# Mutating an antibody Fv against bacterial chorismate mutase

The target is a bacterial chorismate mutase: MKIEDLRIEIDAIDDELLRLLNRRAQLAIEVGTLKLAAGLPLYDPDREQRILTRLCHTNTGPLDHQAITKLFERIIQEARRIESHAAEVAGATVIREV

The starting Fv, numbered sequentially along each chain: VH: EVQLVESGGGLIQPGGSLRLSCVVSGFTISKSKISWIRQAPGKGLEWVSVIFGTGSSEYADSVKGRFTISRDSSQNTLYLQMNSLRAEDTAVYYCARIKAGLDAWGQGTLVTVSS VL: DIQMTQSPSPLSASVGDRVTITCQASQDIWPFLNWYQQKPGKAPKLLIHDAKTLQAGVPSRFSGSGSGTDFTFTISSLQPEDIATYYCQQDWSNRLTFGGGTKVEIK

This is the structural model for those sequences.
């Protein structure tokens, strides 16, 4: 098997990853809308930690917990930015915490 | 119920070879991250090797090139092939599943490397 | 590899005492720090995973805490059945490492 054949497979996986990341982002917007309607804060660090630990517990490798944590912290951070922007457009008060 | 059972330990001379087995039940070995952990008599715990769900593996530096971790999914069994054994490989060898920590351990099998 | 430094070792205490064991990692691993109990002749038993989460069936006198590189394991009231060696262990990296162990004895 050639390197180019493996790269073609990686490219196809990357297309799927991008599609899934956008689907996840859309769901984050919908959750944010529900949180504002319920008077809940958008930033939920306990939930974010539960996401990371759950992924690590179901992870069978070869990515390690360091890699999973770094990747998903970034994904969650970017989803939080999109969620906050959608809340501002809806005319709701945006509560942001670092 | 999750169970892991090691076997294959014994007395072997330096330079010899030995294969350990770990039969698992209550989970699917090919969808799991499973490790060999060893403990020399009176000493602490030392990680030896891991096999990932994908079938790839990693090894501690002290055993790399001498030990090979493998599995047979049809028999739900993990193996550790140990070659070029040394006195410092003398230990109880455990297999353990990795999820939220090493949440399931076998009872261990003793490997003694001595002249 | 990530080094795990565990103290004290050994530790002597009386029944009913509060026992504290500390574990320091050579780099930030939070929360991927686990605690095990090992009784003589037995395999280790996972007590606490992810720094503070008790395994099912583990008595509530056991607890864990920590952040960054510094982690603490506590037995709030030592019982005779808690005589064992305790190990911390990181799984931040696929190359797992354990602390040196703390043997807990009754005075």

All structures and binding outcomes here are computed predictions, and none comes from an experiment.

## Light-chain S93T

Does light-chain S93T increase binding, decrease it or leave it unchanged?

Predicted binding is essentially unchanged. This CDR-L3 serine only grazes target D64, and threonine grazes D64 and Q66. Neighboring light-chain W92 loses its side-chain hydrogen bond to target Q66 at no evident cost. The starting design remains the baseline.

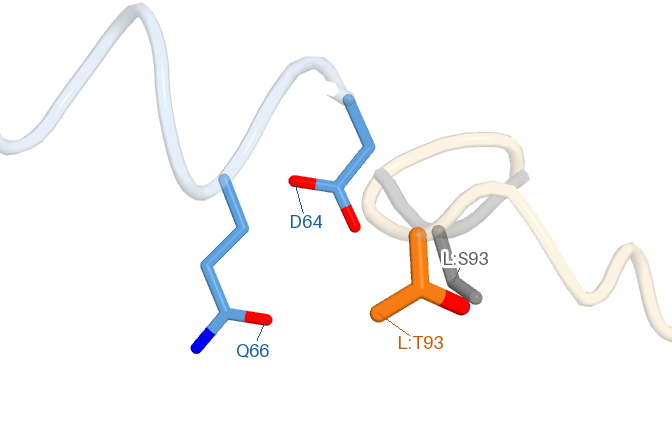
Light-chain S93T beside target D64 and Q66, with the old side chain gray, the new one orange and target residues blue. Each close-up shows one of several predicted models, with close polar atoms joined by dashes; the text counts only contacts that most of the models share.

## Heavy-chain F52R

Is heavy-chain F52R cause for worry or for hope?

Worry: binding is predicted to worsen greatly. The CDR-H2 phenylalanine rests against target G61 and P62, whereas arginine has no reliable modelled placement. This glycine-proline loop probably suits a flat, nonpolar ring better than a long, charged chain.

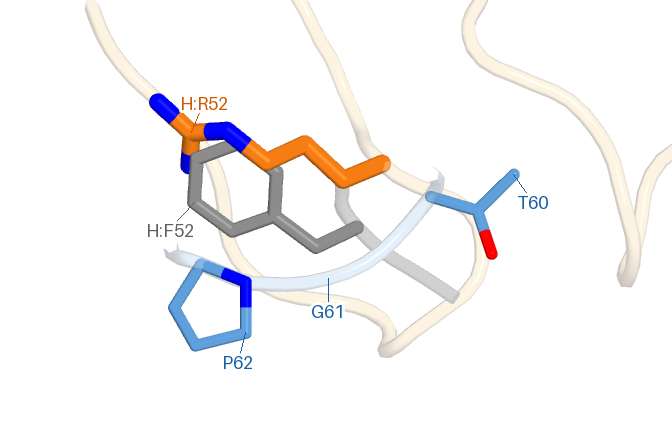
Heavy-chain F52R with target T60, G61 and P62.

## Light-chain S93A

Would light-chain S93A make a stronger or a weaker candidate?

Neither; it is predicted to be equivalent. Alanine brushes target D64 just as serine does, suggesting that the hydroxyl contributes little.

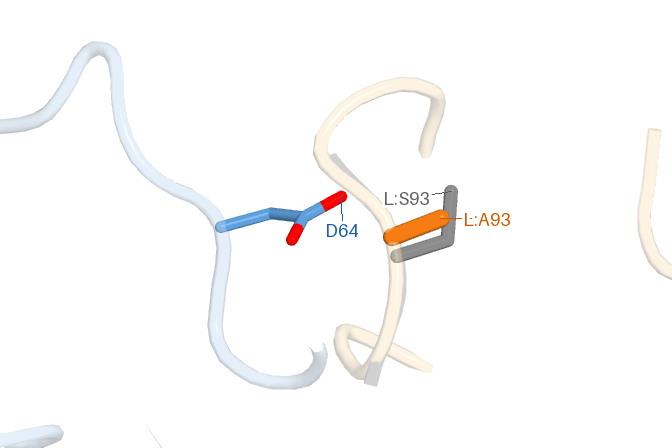
Light-chain S93A beside target D64.

## Light-chain D50E

Is the light-chain D50E mutant a stronger binder?

No, it is expected to bind about as well. The CDR-L2 aspartate hydrogen-bonds to target H57. The longer glutamate keeps that bond and also leans against the histidine, so either carboxylate appears to serve. The baseline keeps aspartate.

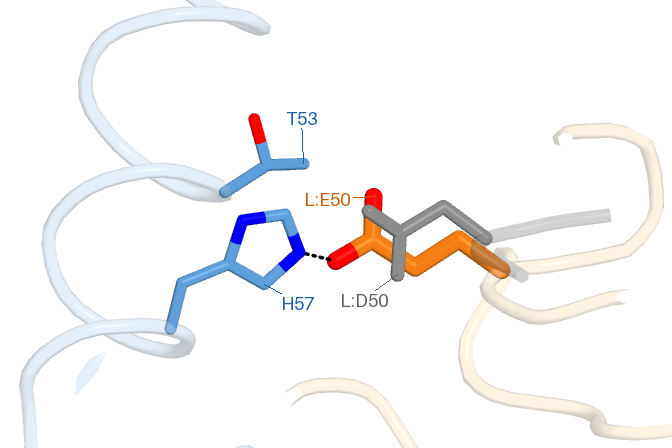
Light-chain D50E with target T53 and H57.

## Heavy-chain D103P

What consequence does heavy-chain D103P have for binding?

Predicted binding becomes stronger, and this mutant becomes the baseline. Neither residue at this CDR-H3 position holds a steady contact with the target, although heavy-chain T54 now settles against target P62. The effect is presumably indirect: removing a charge or restricting the backbone could alter how the loops sit.

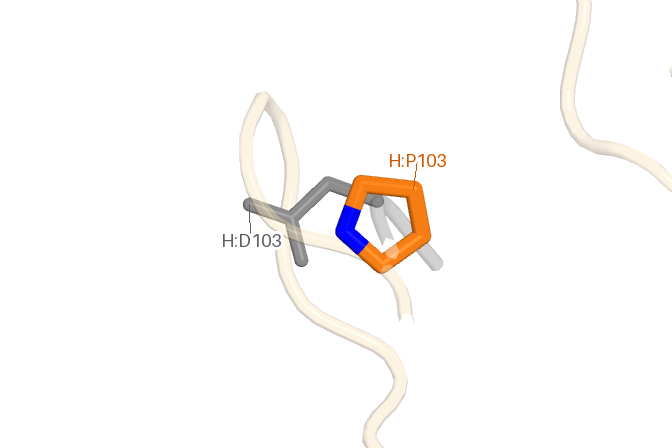
Heavy-chain D103P, with no target residue near enough to draw.

## Light-chain S93I

Which direction does binding move with light-chain S93I?

Sharply downward, in the prediction. Where serine skims target D64, isoleucine presses against D64 and Q66. Alanine and threonine are tolerated, so the likely trouble is a larger hydrophobic group crowding these polar residues.

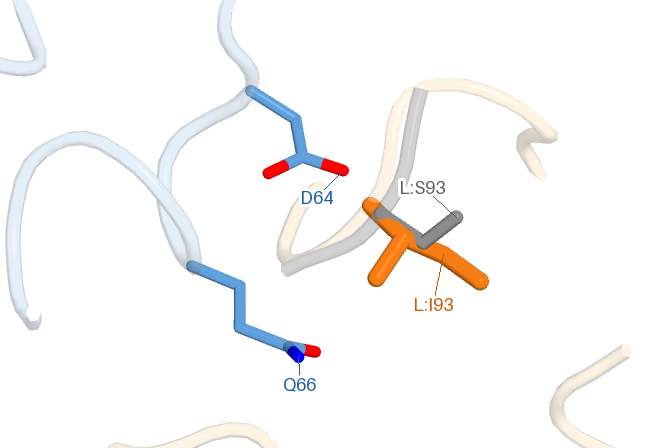
Light-chain S93I beside target D64 and Q66.

## Light-chain W92K

Is binding increased, decreased or unchanged by light-chain W92K?

Decreased, as modelled. In CDR-L3, lysine preserves the backbone hydrogen bonds to target H65 and Q66 and still lies against Q66. It loses tryptophan's contact with target T69 and its side-chain hydrogen bond to Q66. Since light-chain S93T also loses that bond without a penalty, the missing broad ring or the added charge is the likelier cause.

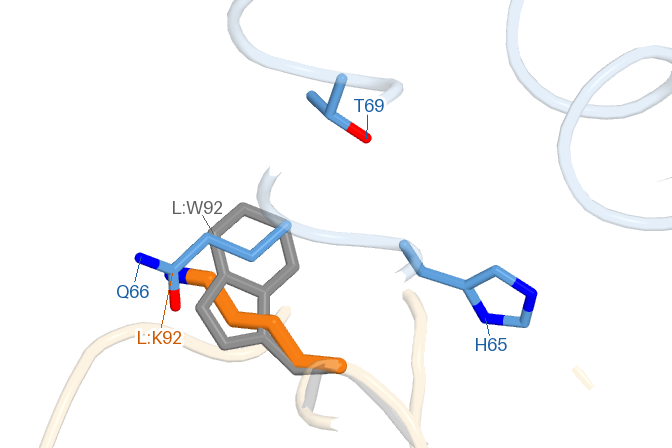
Light-chain W92K with target H65, Q66 and T69.

## Light-chain F32D

Should light-chain F32D worry or encourage me?

It should worry you, as predicted binding falls steeply. The CDR-L1 phenylalanine nestles against target C56 and H65, but aspartate cannot be placed with confidence. A short carboxylate would cover less of this patch and be costly to strip of water.

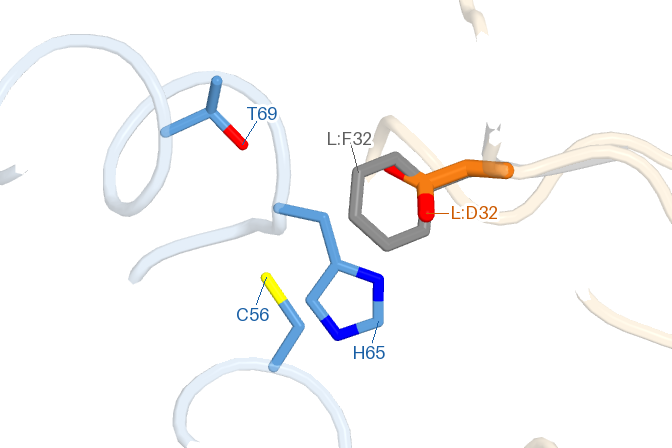
Light-chain F32D overlaid on the baseline's pose, with target C56, H65 and T69.

## Heavy-chain F52N

Does heavy-chain F52N yield a stronger or a weaker candidate?

A weaker one, by the prediction. Asparagine still touches target G61 and P62. Light-chain W30 even gains contact with target L52 and T53, and light-chain W92 with H65, so the contacts alone do not explain the decline. With arginine also faring poorly, this position appears to prefer a nonpolar ring to polar replacements.

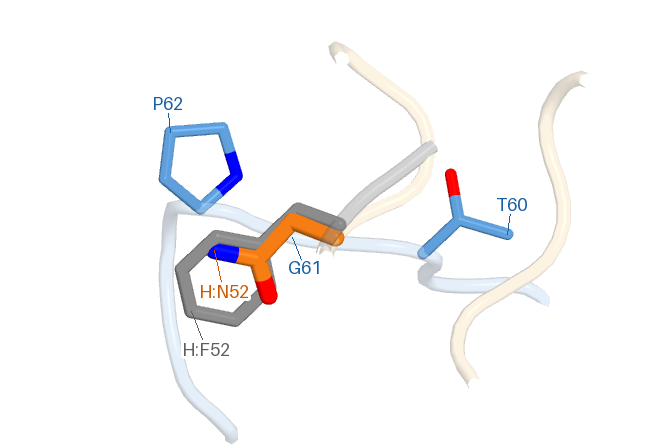
Heavy-chain F52N with target T60, G61 and P62.

## Heavy-chain G53S

Does the heavy-chain G53S mutant bind more strongly?

No, its computed binding is about the same. Serine retains the CDR-H2 glycine's backbone hydrogen bond to target T60, adding a side-chain bond and some packing there. The gain may be offset by the water the hydroxyl must shed. Glycine stays in the baseline.

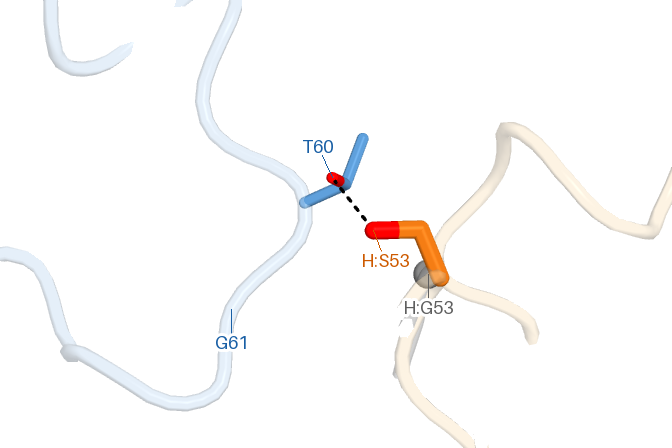
Heavy-chain G53S beside target T60 and G61.

## Light-chain P31I

What does light-chain P31I do to binding?

Binding is predicted to strengthen, and the mutation joins heavy-chain D103P in the baseline. The CDR-L1 proline only grazes target Q49, and isoleucine only grazes Q49 and T53. The clearer change is next door, where light-chain W30 extends its contact from Q49 to target L52, T53 and T69. Replacing proline may free the loop to seat that tryptophan against the helices.

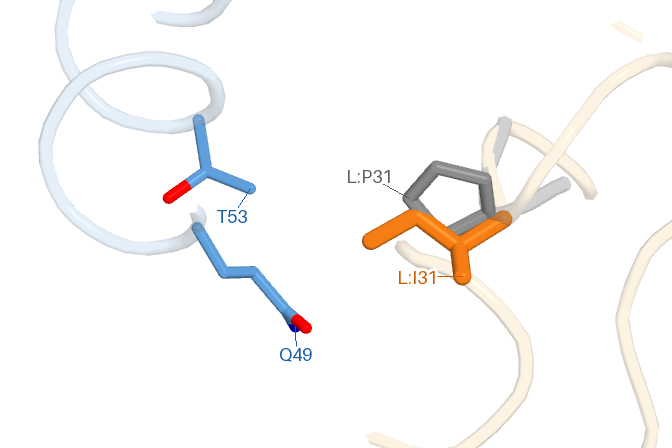
Light-chain P31I with target Q49 and T53.

## Heavy-chain P103N

Which way does heavy-chain P103N move binding?

Nowhere; predicted binding stays roughly flat, and the baseline keeps proline. Asparagine likewise makes no lasting target contact. Heavy-chain T54 slips off target P62, and light-chain W30 off T53, without evident cost. The earlier gain at this position may therefore owe more to losing aspartate than to proline's rigidity.

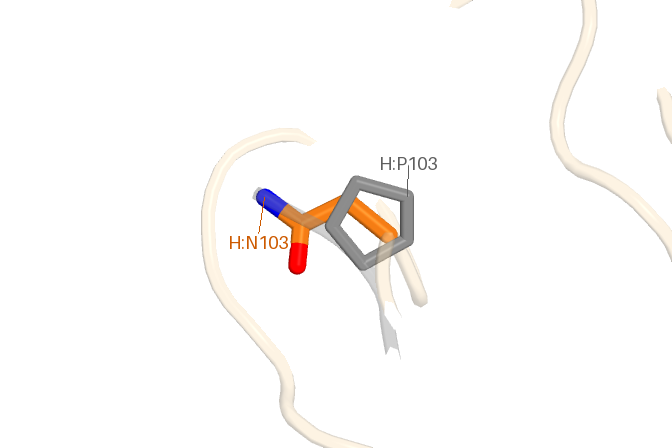
Heavy-chain P103N, with no target residue within drawing range.

## Light-chain N94L

Does light-chain N94L raise binding, lower it or leave it alone?

It lowers predicted binding greatly. The CDR-L3 asparagine hydrogen-bonds to the backbone of target P62 and lies against D64, while leucine has no dependable modelled position. Leucine is similar in size but lacks the amide, so it would probably leave the target's backbone without a partner.

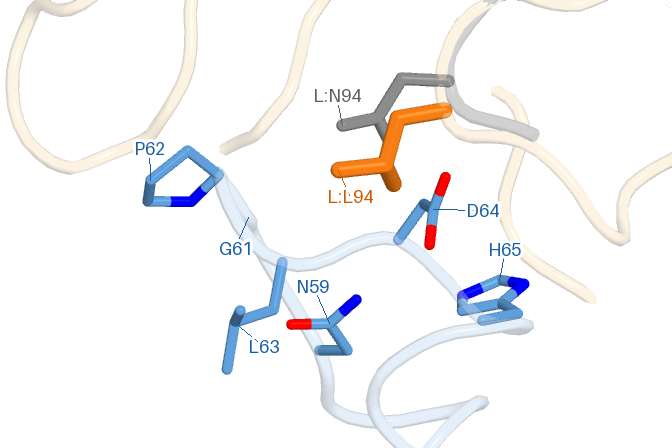
Light-chain N94L overlaid on the baseline's pose, with the target stretch from N59 to H65.

## Heavy-chain A100G

Is heavy-chain A100G grounds for concern or for optimism?

Neither; it is predicted to leave binding about where it is. The CDR-H3 alanine sits against target H57, which glycine scarcely reaches. Light-chain I31 gains packing with target Q49, while light-chain W30 loses T53. The methyl group seems dispensable, though the baseline retains it.

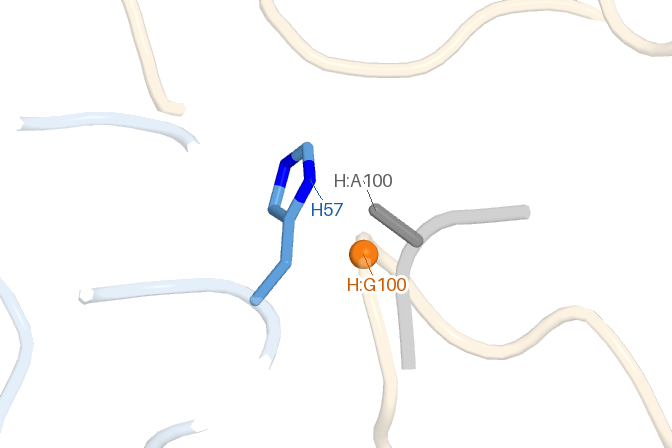
Heavy-chain A100G beside target H57.

## Light-chain W30V

Would the light-chain W30V mutant be the stronger or the weaker candidate?

The weaker, as computed. The CDR-L1 tryptophan spans target Q49, L52, T53 and T69, and valine holds on to none of them. Being hydrophobic is apparently not enough without the reach of a large ring.

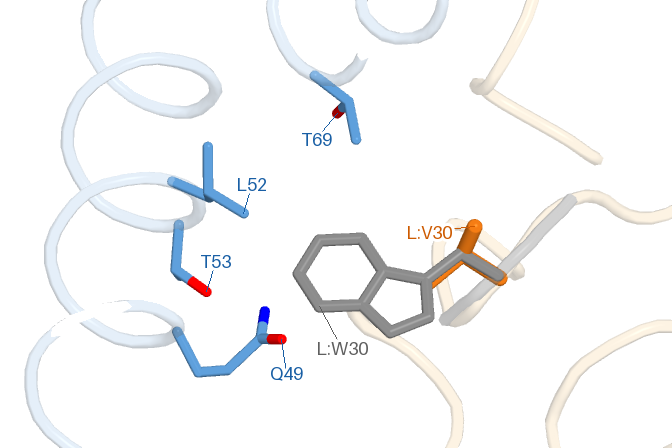
Light-chain W30V with target Q49, L52, T53 and T69.

## Heavy-chain K33N

Is heavy-chain K33N a stronger binder than the baseline?

No, it is predicted to be weaker. Both lysine and asparagine at this CDR-H1 position contact target T60, but in the mutant heavy-chain F52 loses its own contact with T60. Lysine's long chain may help hold that ring in place, although its charge could also matter.

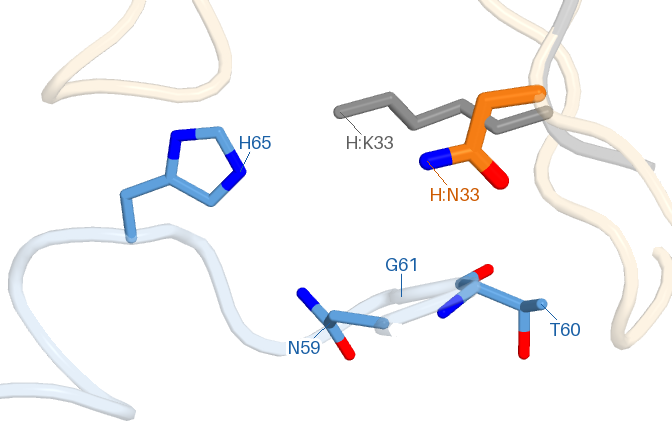
Heavy-chain K33N with target N59, T60, G61 and H65.

## Light-chain D91S

What effect does light-chain D91S have on binding?

Essentially none is predicted, and the baseline keeps aspartate. This CDR-L3 residue hydrogen-bonds to target H65 through its backbone, which serine does too, so the carboxylate appears unnecessary.

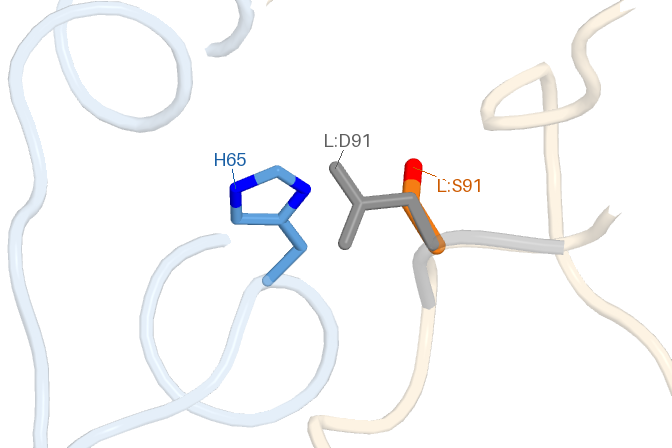
Light-chain D91S beside target H65.

## The final design

The best design carries heavy-chain D103P and light-chain P31I. It is predicted to bind far better than the start, with moderate confidence in the modelled interface.

Its sequence is: VH: EVQLVESGGGLIQPGGSLRLSCVVSGFTISKSKISWIRQAPGKGLEWVSVIFGTGSSEYADSVKGRFTISRDSSQNTLYLQMNSLRAEDTAVYYCARIKAGLPAWGQGTLVTVSS VL: DIQMTQSPSPLSASVGDRVTITCQASQDIWIFLNWYQQKPGKAPKLLIHDAKTLQAGVPSRFSGSGSGTDFTFTISSLQPEDIATYYCQQDWSNRLTFGGGTKVEIK

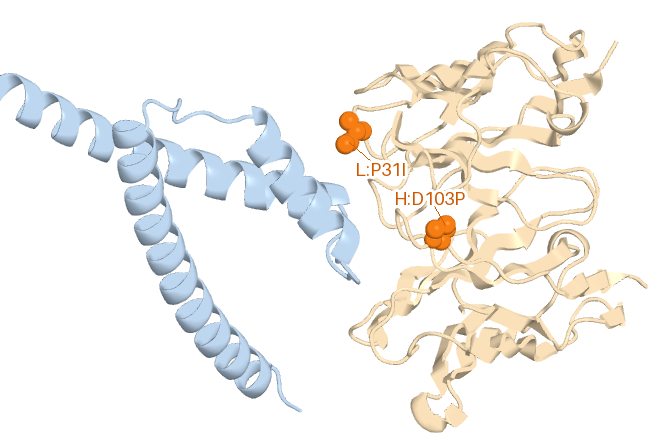
The final complex, with the target pale blue, the binder pale orange and the side chains that differ from the start as orange spheres.

## What does this target want from a binder?

The predictions favor aromatic side chains over the target's T60–D64 loop and its flanking helices. Heavy-chain F52 covers T60, G61 and P62, with lysine preferred to asparagine at nearby heavy-chain position 33. Light-chain W30 spans Q49, L52, T53 and T69, light-chain F32 meets C56 and H65, and light-chain W92 lies along H65, Q66 and T69.

They also favor keeping the amide of light-chain N94 against the backbone of target P62. Either acid at light-chain position 50 can pair with target H57. Heavy-chain position 53 and light-chain position 91 bond through their backbones and accept serine, while heavy-chain position 100 accepts alanine or glycine.

The predicted gains come from positions that make little or no contact themselves: isoleucine at light-chain 31 and proline at heavy-chain 103, where asparagine does about as well. The predictions argue against charged or smaller replacements for the aromatics, leucine at light-chain 94 and hydrophobic bulk at light-chain 93, even when a mutation adds contacts.